# Designing a minibinder against a bacterial tetratricopeptide repeat protein

The target is a bacterial tetratricopeptide repeat protein.

Target sequence: MLTKNKLKMLEYYEKGLKLYKEMKFKEALKQFRKALEYEPSDGPTRLYIARCIELSKNPPPPDWDGVFTMTTK

Starting binder sequence: QSEEERMASIDLSAHIQIVEEKKFSKDAEDSVEIWLETMLDDIELTKRIVRIMLRLVDRLAKEEPSKAAAAKIVKRVLKRFLKRLEQ

Folding the sequences together gives this model.
């Protein structure tokens, strides 16, 4: 059963994903931040927050396919 | 507790986690700053949240000594950020 907070979190999470796919990483971060306020322990939301921060610092090329690749080298 | 205090507590916890995950690096400070910049569409709310976080960060350092080093870094970033907003 979905709580009221979980439903609100999902609303902002979905908005964040849309912006993320559009490569609007700071705008996406705003939405994921709002999602976190409703569900502070949500793992996927925290993952996208970290990704949005990194992609804001190191933007991918304009032809990016939307797949986040962690590079350790 | 007010809604703003709840928001500040959640944000502070996330900032501490960022600093710890990035091993207290300069990159950690930049990451916290990027987060804070997303709040600038409401500058007055941002100032209020940052002031609350500054109050909470001192309490966190006392209550959880293992987080005191991360708290010091987060506090430095918050003070620097707030000062820029107040100019």
């Amino acid at each position: 059963m979905l709580t009221k907070n979980k439903l609100k979190m999902l609303e902002y999470y979905e908005k964040g994903l849309k912006l993320y796919k559009e490569m609007k990483f700071k705008e996406a971060l705003k939405q994921f931040r709002k999602a976190l306020e409703y569900e502070p322990s949500d793992g996927p939301t925290r993952l996208y927050i970290a990704r949005c921060i990194e992609l804001s610092k190191n933007p991918p090329p304009p032809d990016w396919d939307g797949v986040f690749t962690m590079t350790t080298k | 507790q007010s809604e703003e205090e709840r928001m500040a507590s959640i944000d502070l916890s996330a900032h501490i986690q960022i600093v710890e995950e990035k091993k207290f690096s300069k990159d950690a400070e930049d990451s916290v700053e990027i987060w804070l910049e997303t709040m600038l569409d409401d500058i007055e709310l941002t100032k209020r949240i940052v002031r609350i976080m500054l109050r909470l960060v001192d309490r966190l350092a006392k209550e959880e000594p293992s987080k005191a080093a991360a708290a010091k870094i987060v506090k430095r970033v918050l003070k620097r950020f707030l000062k820029r907003l107040e100019q």

All structures and binding outcomes here are predictions drawn from a modelled interface, not measurements.

## Step 1: A14E and D27S

The binder's A14 has no steady partner, while its D27 forms a salt bridge with target K57 near the like-charged target E54. What happens with glutamate at 14 and serine at 27?

Predicted affinity falls sharply, and the starting design stays. The variant cannot be placed reliably on the target, so blaming the removal of the bridging charge is only a guess.

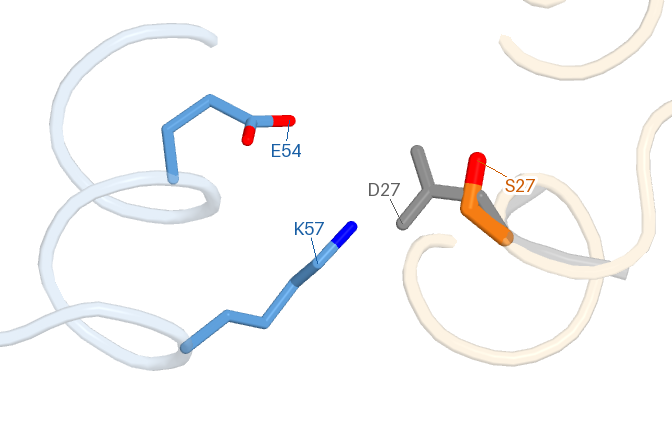
D27S is overlaid on the earlier pose near target E54 and K57, with the old side chain gray, the new one orange and target residues blue. Only one of the repeated predictions is pictured each time, with dashes for its possible hydrogen bonds; the text counts only contacts that most of the models share.

## Step 2: I10K and T38Y

Binder I10 rests against target L36, E37 and P40, and binder T38 touches target L29 and K30 while hydrogen-bonding to R33. Can lysine and tyrosine take over?

The pair ranks lower, with an uncertain binding geometry. A charge may suit the largely nonpolar patch poorly, or the ring may crowd the threonine's site.

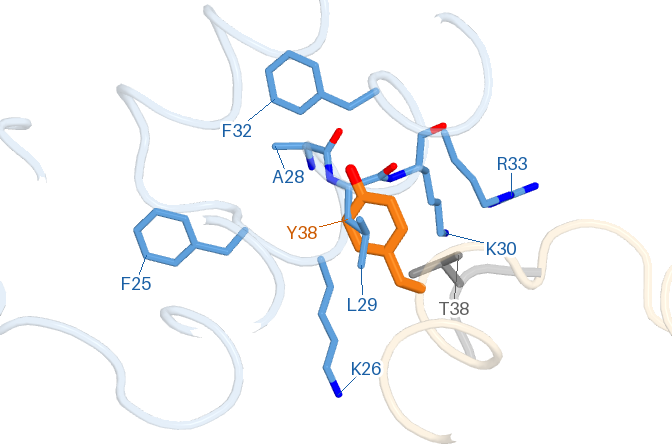
T38Y is overlaid on the earlier pose near target L29, K30 and R33.

## Step 3: K22E and S31N

Binder K22 pairs with target E54 but lies near target K57, to which binder S31 hydrogen-bonds. What if the lysine's charge is reversed and the serine becomes asparagine?

The modelled interaction gets weaker, and no dependable pose emerges. Glutamate may trade one repulsion for another while giving up the bridge to target E54.

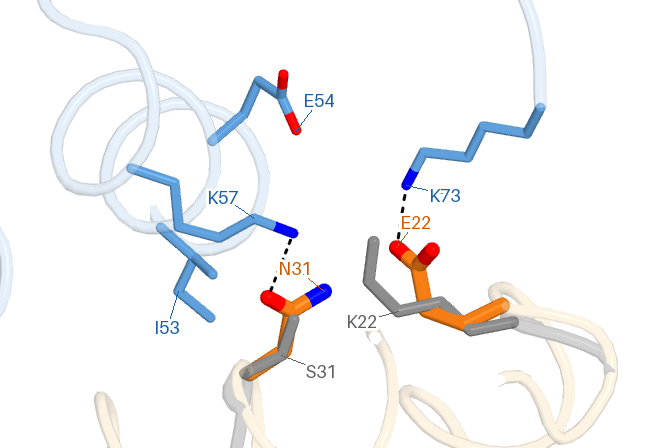
S31N and K22E appear with target I53, E54 and K57.

## Step 4: I34A and E37R

Binder I34 lies against target I53, S56 and K57, and the binder's E37 bridges to target K26. How do alanine and arginine fare in their places?

They are predicted to be very damaging. The new contacts are unresolved, but alanine offers less nonpolar surface, and arginine could repel target K26.

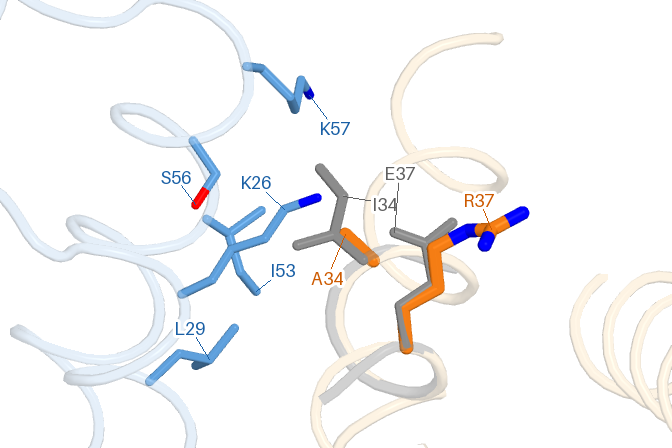
I34A and E37R are overlaid on the earlier pose near target K26, I53, S56 and K57.

## Step 5: R6K and E37Q

Binder R6 hydrogen-bonds to the backbone of target E37, while the binder's own E37 pairs with target K26. Do replacements as similar as lysine and glutamine matter?

The predicted effect is negative, and the placement is uncertain. Lysine may not reproduce arginine's reach, and glutamine lacks the charge for a salt bridge.

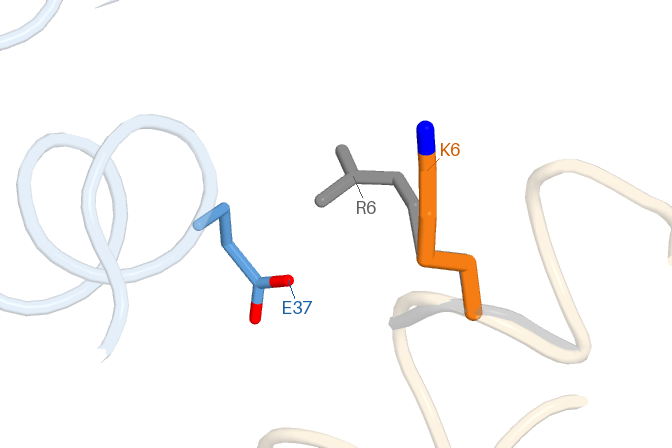
R6K is overlaid on the earlier pose beside target E37.

## Step 6: I18L and S31L

Binder I18 only grazes target I53, and binder S31 hydrogen-bonds to target K57. What does leucine at both positions do?

The design ranks far lower and has no trustworthy pose. Leucine's side chain cannot make serine's hydrogen bond, a plausible cost, although the altered branching at 18 could also matter.

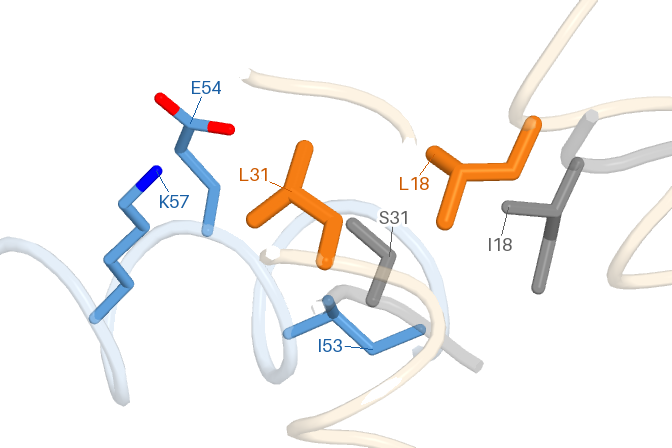
S31L and I18L appear with target I53, E54 and K57.

## Step 7: R6L and Q17E

Binder R6 and Q17 hydrogen-bond to the target's E37 backbone and R46, respectively. What follows when they become leucine and glutamate?

Predicted affinity falls. With no reliable pose, a salt bridge from the new glutamate cannot be confirmed, and losing the arginine's hydrogen bond may outweigh any benefit.

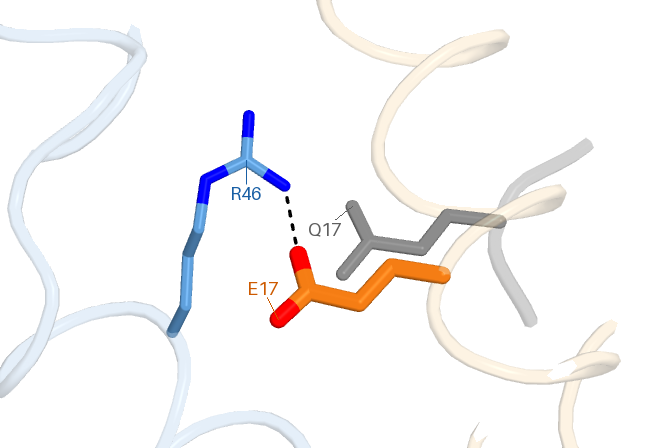
Q17E appears beside target R46.

## Step 8: M7K and I10Y

Binder M7 leans on target E37, which binder I10 also touches, along with target L36 and P40. How does this patch respond to lysine at 7 and tyrosine at 10?

The modelled interaction gets weaker, and its geometry is unclear. Tyrosine may be too bulky here, though its effect cannot be separated from the lysine's.

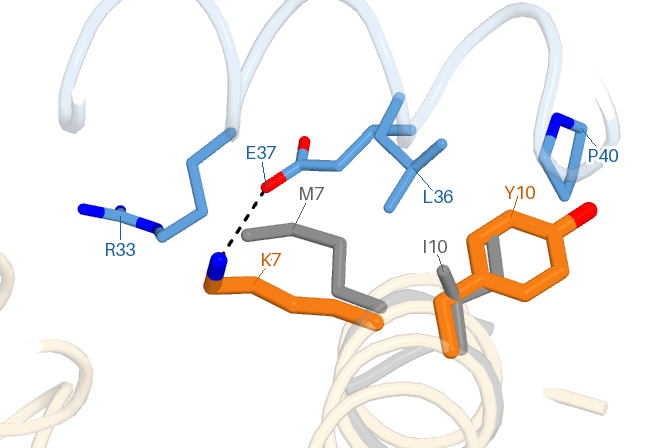
I10Y and M7K appear with target R33, L36, E37 and P40.

## Step 9: Q17E and T38S

Binder Q17 hydrogen-bonds to target R46, and binder T38 meets target L29, K30 and R33. What comes of combining glutamate at 17 with serine at 38?

This is predicted to be damaging, with no convincing pose. Serine keeps a hydroxyl but lacks a methyl group that may aid packing. Q17E, shared with step 7, could equally be responsible.

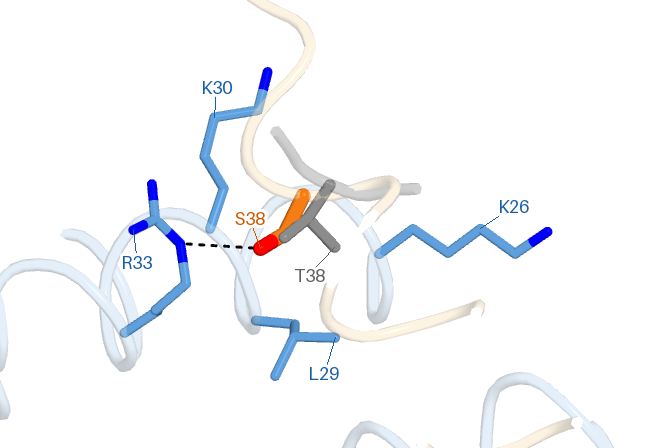
T38S appears with target K26, L29, K30 and R33.

## Step 10: M7I and A14E

Still in the starting design, binder M7 touches target E37 and binder A14 makes no lasting contact. What do isoleucine and glutamate bring?

Predicted affinity rises greatly, making this the best design so far, and both replacements carry forward. Binder I7 keeps the contact with target E37, while binder E14 lies along target L36 and forms a salt bridge with R46. That bridge is the likeliest source of the gain. A14E also appears in step 1, which suggests that its companion replacement matters a great deal.

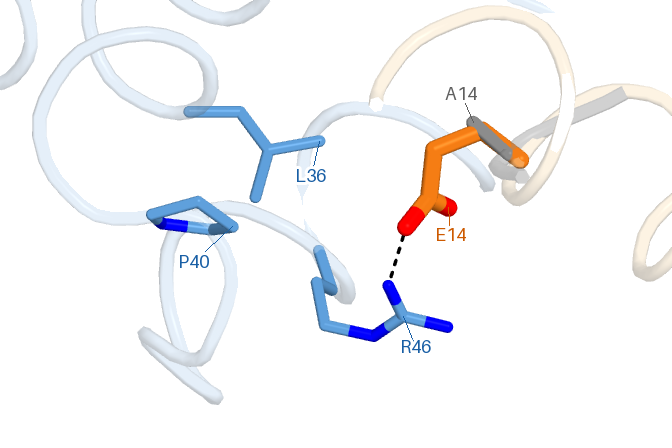
A14E appears with target L36, P40 and R46.

## Step 11: E14Q and D30E

Binder E14 now engages target L36 and R46, while binder D30 just brushes target K57. What if the first becomes neutral glutamine and the second lengthens to glutamate?

The variant ranks lower than the best design so far. Binder Q14 still touches target L36 but holds R46 by only a hydrogen bond. New contacts, including binder E30 against target K57 and a bridge from binder D11 to target R33, apparently fail to make up for the missing charge.

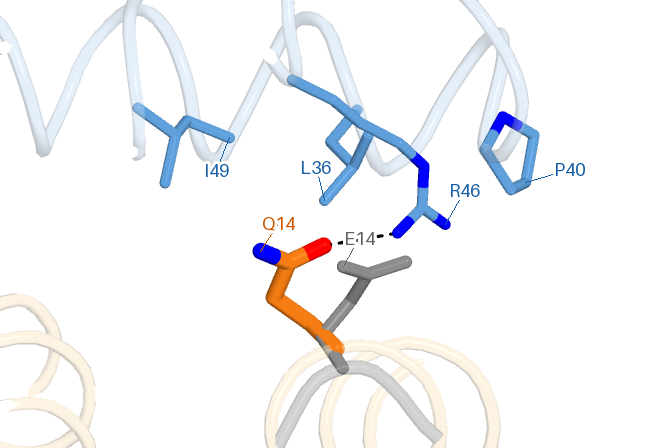
E14Q appears with target L36, P40, R46 and I49.

## Step 12: I10M and E37M

In the best design so far, binder I10 sits against target P40 and binder E37 pairs with target K26. Can methionine serve at both sites?

The predicted effect is strongly negative, and the binder's position is unresolved. Flexible methionine may fit less snugly than branched isoleucine, and it offers target K26 no opposite charge.

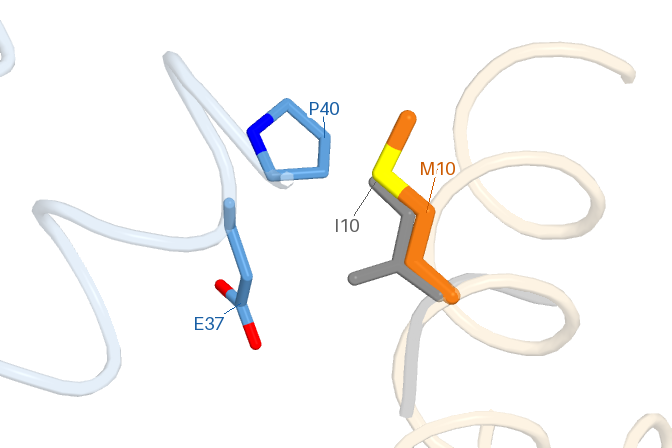
I10M is overlaid on the earlier pose near target E37 and P40.

## Step 13: E14A and I16T

Binder E14 contacts target L36 and R46, whereas binder I16 has no regular target partner. What happens with alanine back at 14 and threonine at 16?

The modelled interaction gets weaker. Alanine scarcely reaches target L36 and the bridge to R46 disappears, although binder I10 regains its contact with that leucine. Together with step 11, this suggests that the charge at 14 matters, though neither step changes it alone.

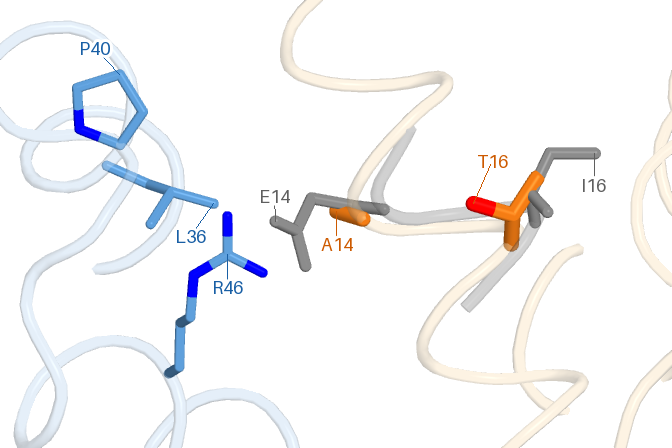
E14A and I16T appear with target L36, P40 and R46.

## Step 14: K22Y and W35Y

Binder K22 bridges to target E54, and binder W35 presses against target R33 and I49. How does tyrosine do in both places?

Predicted affinity falls. Binder Y35 keeps the tryptophan's partners and adds target L29 and I53, but binder Y22 makes only a hydrogen bond to target E54. The bridges from binder D27 and E37 to target K57 and K26 also vanish, so lost charge pairing may outweigh the broader packing.

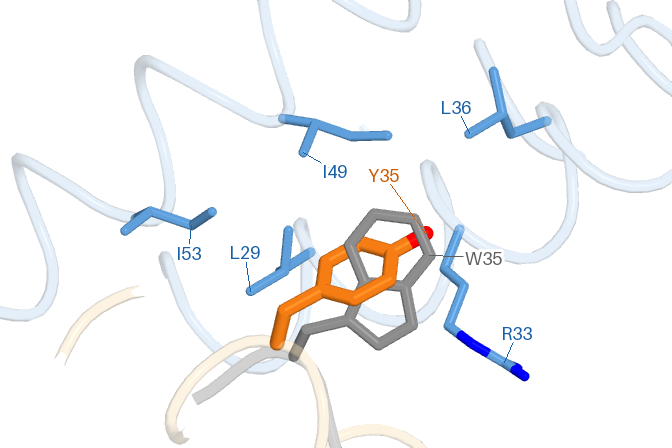
W35Y appears with target L29, R33, I49 and I53.

## Step 15: D11N and W35Y

Binder D11 sits near the like-charged target E37, and binder W35 still meets target R33 and I49. What if tyrosine at 35 comes with asparagine at 11?

The pair is predicted to be advantageous, and both join the best design so far. Binder N11 hydrogen-bonds to target E37, and binder Y35 again spans target L29, R33, I49 and I53. Binder I10 picks up target L36 and binder E21 bridges to target R46, while the bridge to target K26 is lost. Relieving a repulsion and keeping binder K22 may both explain the contrast with step 14.

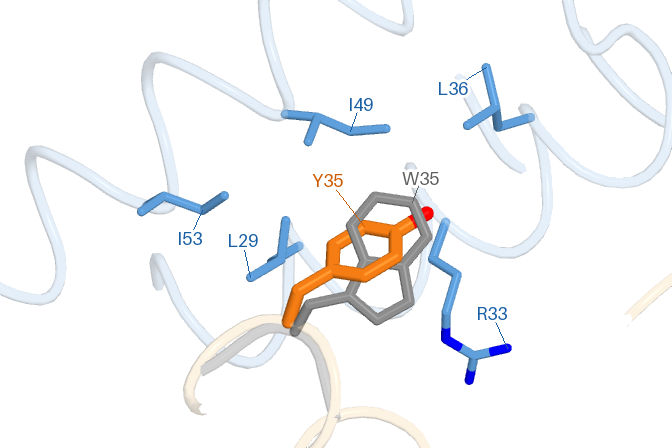
W35Y is shown among target L29, R33, L36, I49 and I53.

## Step 16: I7H and K23W

Binder I7 now only skims target E37, and K23, in a binder loop, has no stable target contact. What is the effect of histidine and tryptophan there?

The modelled interaction gets much weaker, leaving no reliable pose. The earlier contacts do not explain this, although a disturbed loop is one possibility.

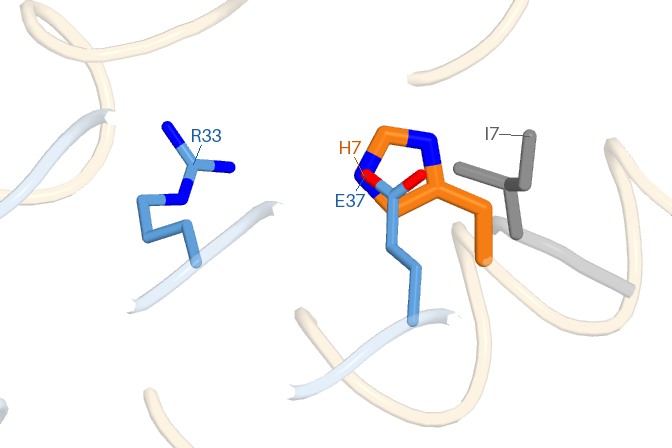
I7H appears with target R33 and E37.

## Step 17: K23A and D41K

In the binder's loops, K23 lacks a steady partner and D41 forms a salt bridge with target K30. What do alanine at 23 and lysine at 41 do?

Predicted affinity falls steeply, and the new contacts cannot be assigned. Lysine at 41 would probably repel target K30. Yet this step and the previous one both remove binder K23, which may have an indirect role.

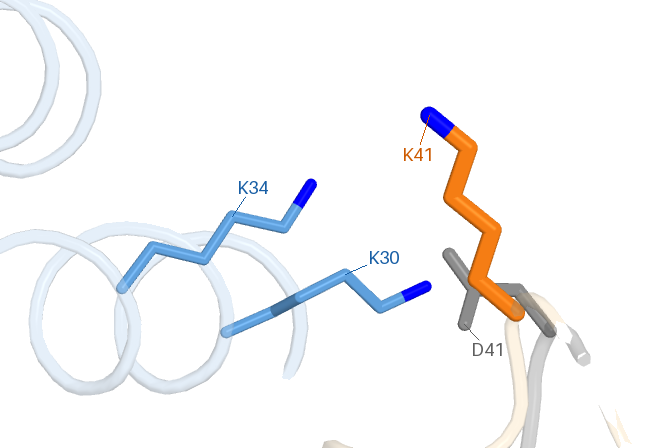
D41K appears with target K30 and K34.

## Step 18: I7K and Q17Y

Binder I7 has a glancing contact with target E37, and binder Q17 both touches and hydrogen-bonds to target R46. How do lysine and tyrosine compare?

Predicted affinity is about unchanged, and neither replacement is kept. Binder K7 settles against target E37, and binder Y17 lies on target R46 without a hydrogen bond, while binder E21 loses its bridge to that arginine. The gains and losses may cancel, or each may be minor.

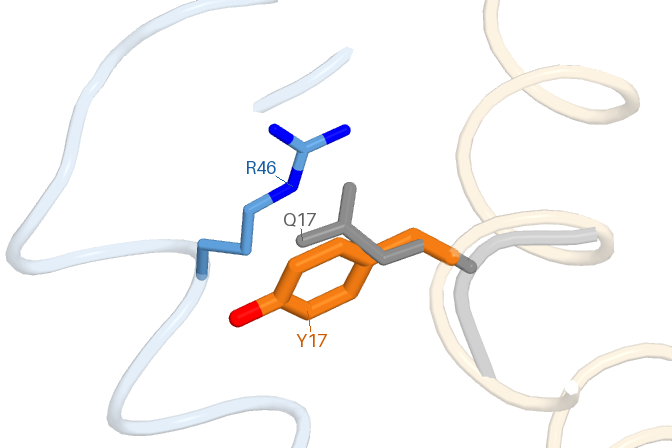
Q17Y appears beside target R46.

## Step 19: E20K and E21A

Binder E20 makes no consistent target contact, while binder E21 bridges to target R46. What happens when these acids become lysine and alanine?

The design ranks higher, and both replacements are kept. Neither new residue has a steady target partner, and binder Q17 loses its hydrogen bond to target R46, so the contacts do not explain the gain. Perhaps alanine favors the helix, or a less acidic surface eases repulsion within the binder.

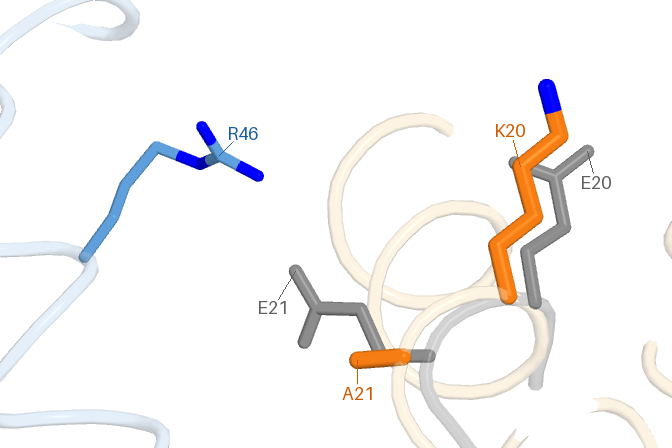
E21A and E20K appear with target R46.

## The final design

The best design overall comes from step 19. It carries M7I, D11N, A14E, E20K, E21A and W35Y, and its predicted affinity is far higher than that of the starting design.

Final binder sequence: QSEEERIASINLSEHIQIVKAKKFSKDAEDSVEIYLETMLDDIELTKRIVRIMLRLVDRLAKEEPSKAAAAKIVKRVLKRFLKRLEQ

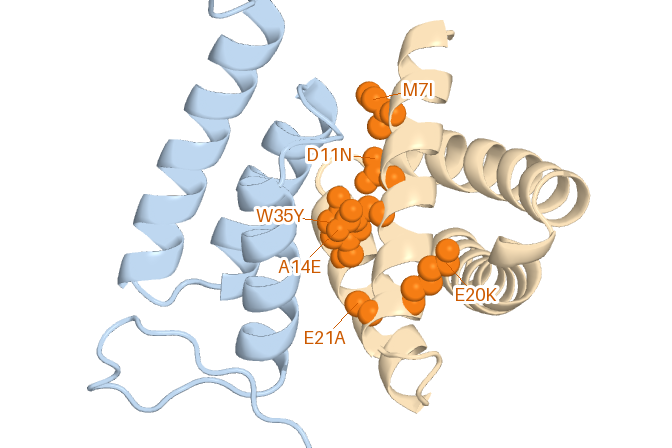
The final complex shows the target in pale blue and the binder in pale orange, with side chains that differ from the start as orange spheres.

## What this target wants from a binder

The predictions favor two helices that combine nonpolar packing with well-placed charges, though paired replacements make each position's role an inference. On the binder's first helix, they favor isoleucine at 10 against target L36 and P40, a neutral amide at 11 beside target E37, and glutamate at 14 facing target R46. A second acid for that arginine, at 21, appears dispensable. Binder R6 reaches the target backbone, and binder K22 pairs with target E54.

On the second helix, the favored arrangement has an acid at 27, serine at 31 and isoleucine at 34 around target K57. Tyrosine at 35 covers target L29, R33, I49 and I53, and threonine at 38 supplies both packing and hydrogen bonds. In the following loop, an acid at 41 meets target K30.

The predictions argue against removing or reversing the binder's charges at 14, 22, 27 and 41, and against the replacements tried at its R6, I10, S31, I34 and T38. They also counsel caution at binder K23 and E37: neither has a steady contact in the final model, yet every variant that replaces one ranks lower.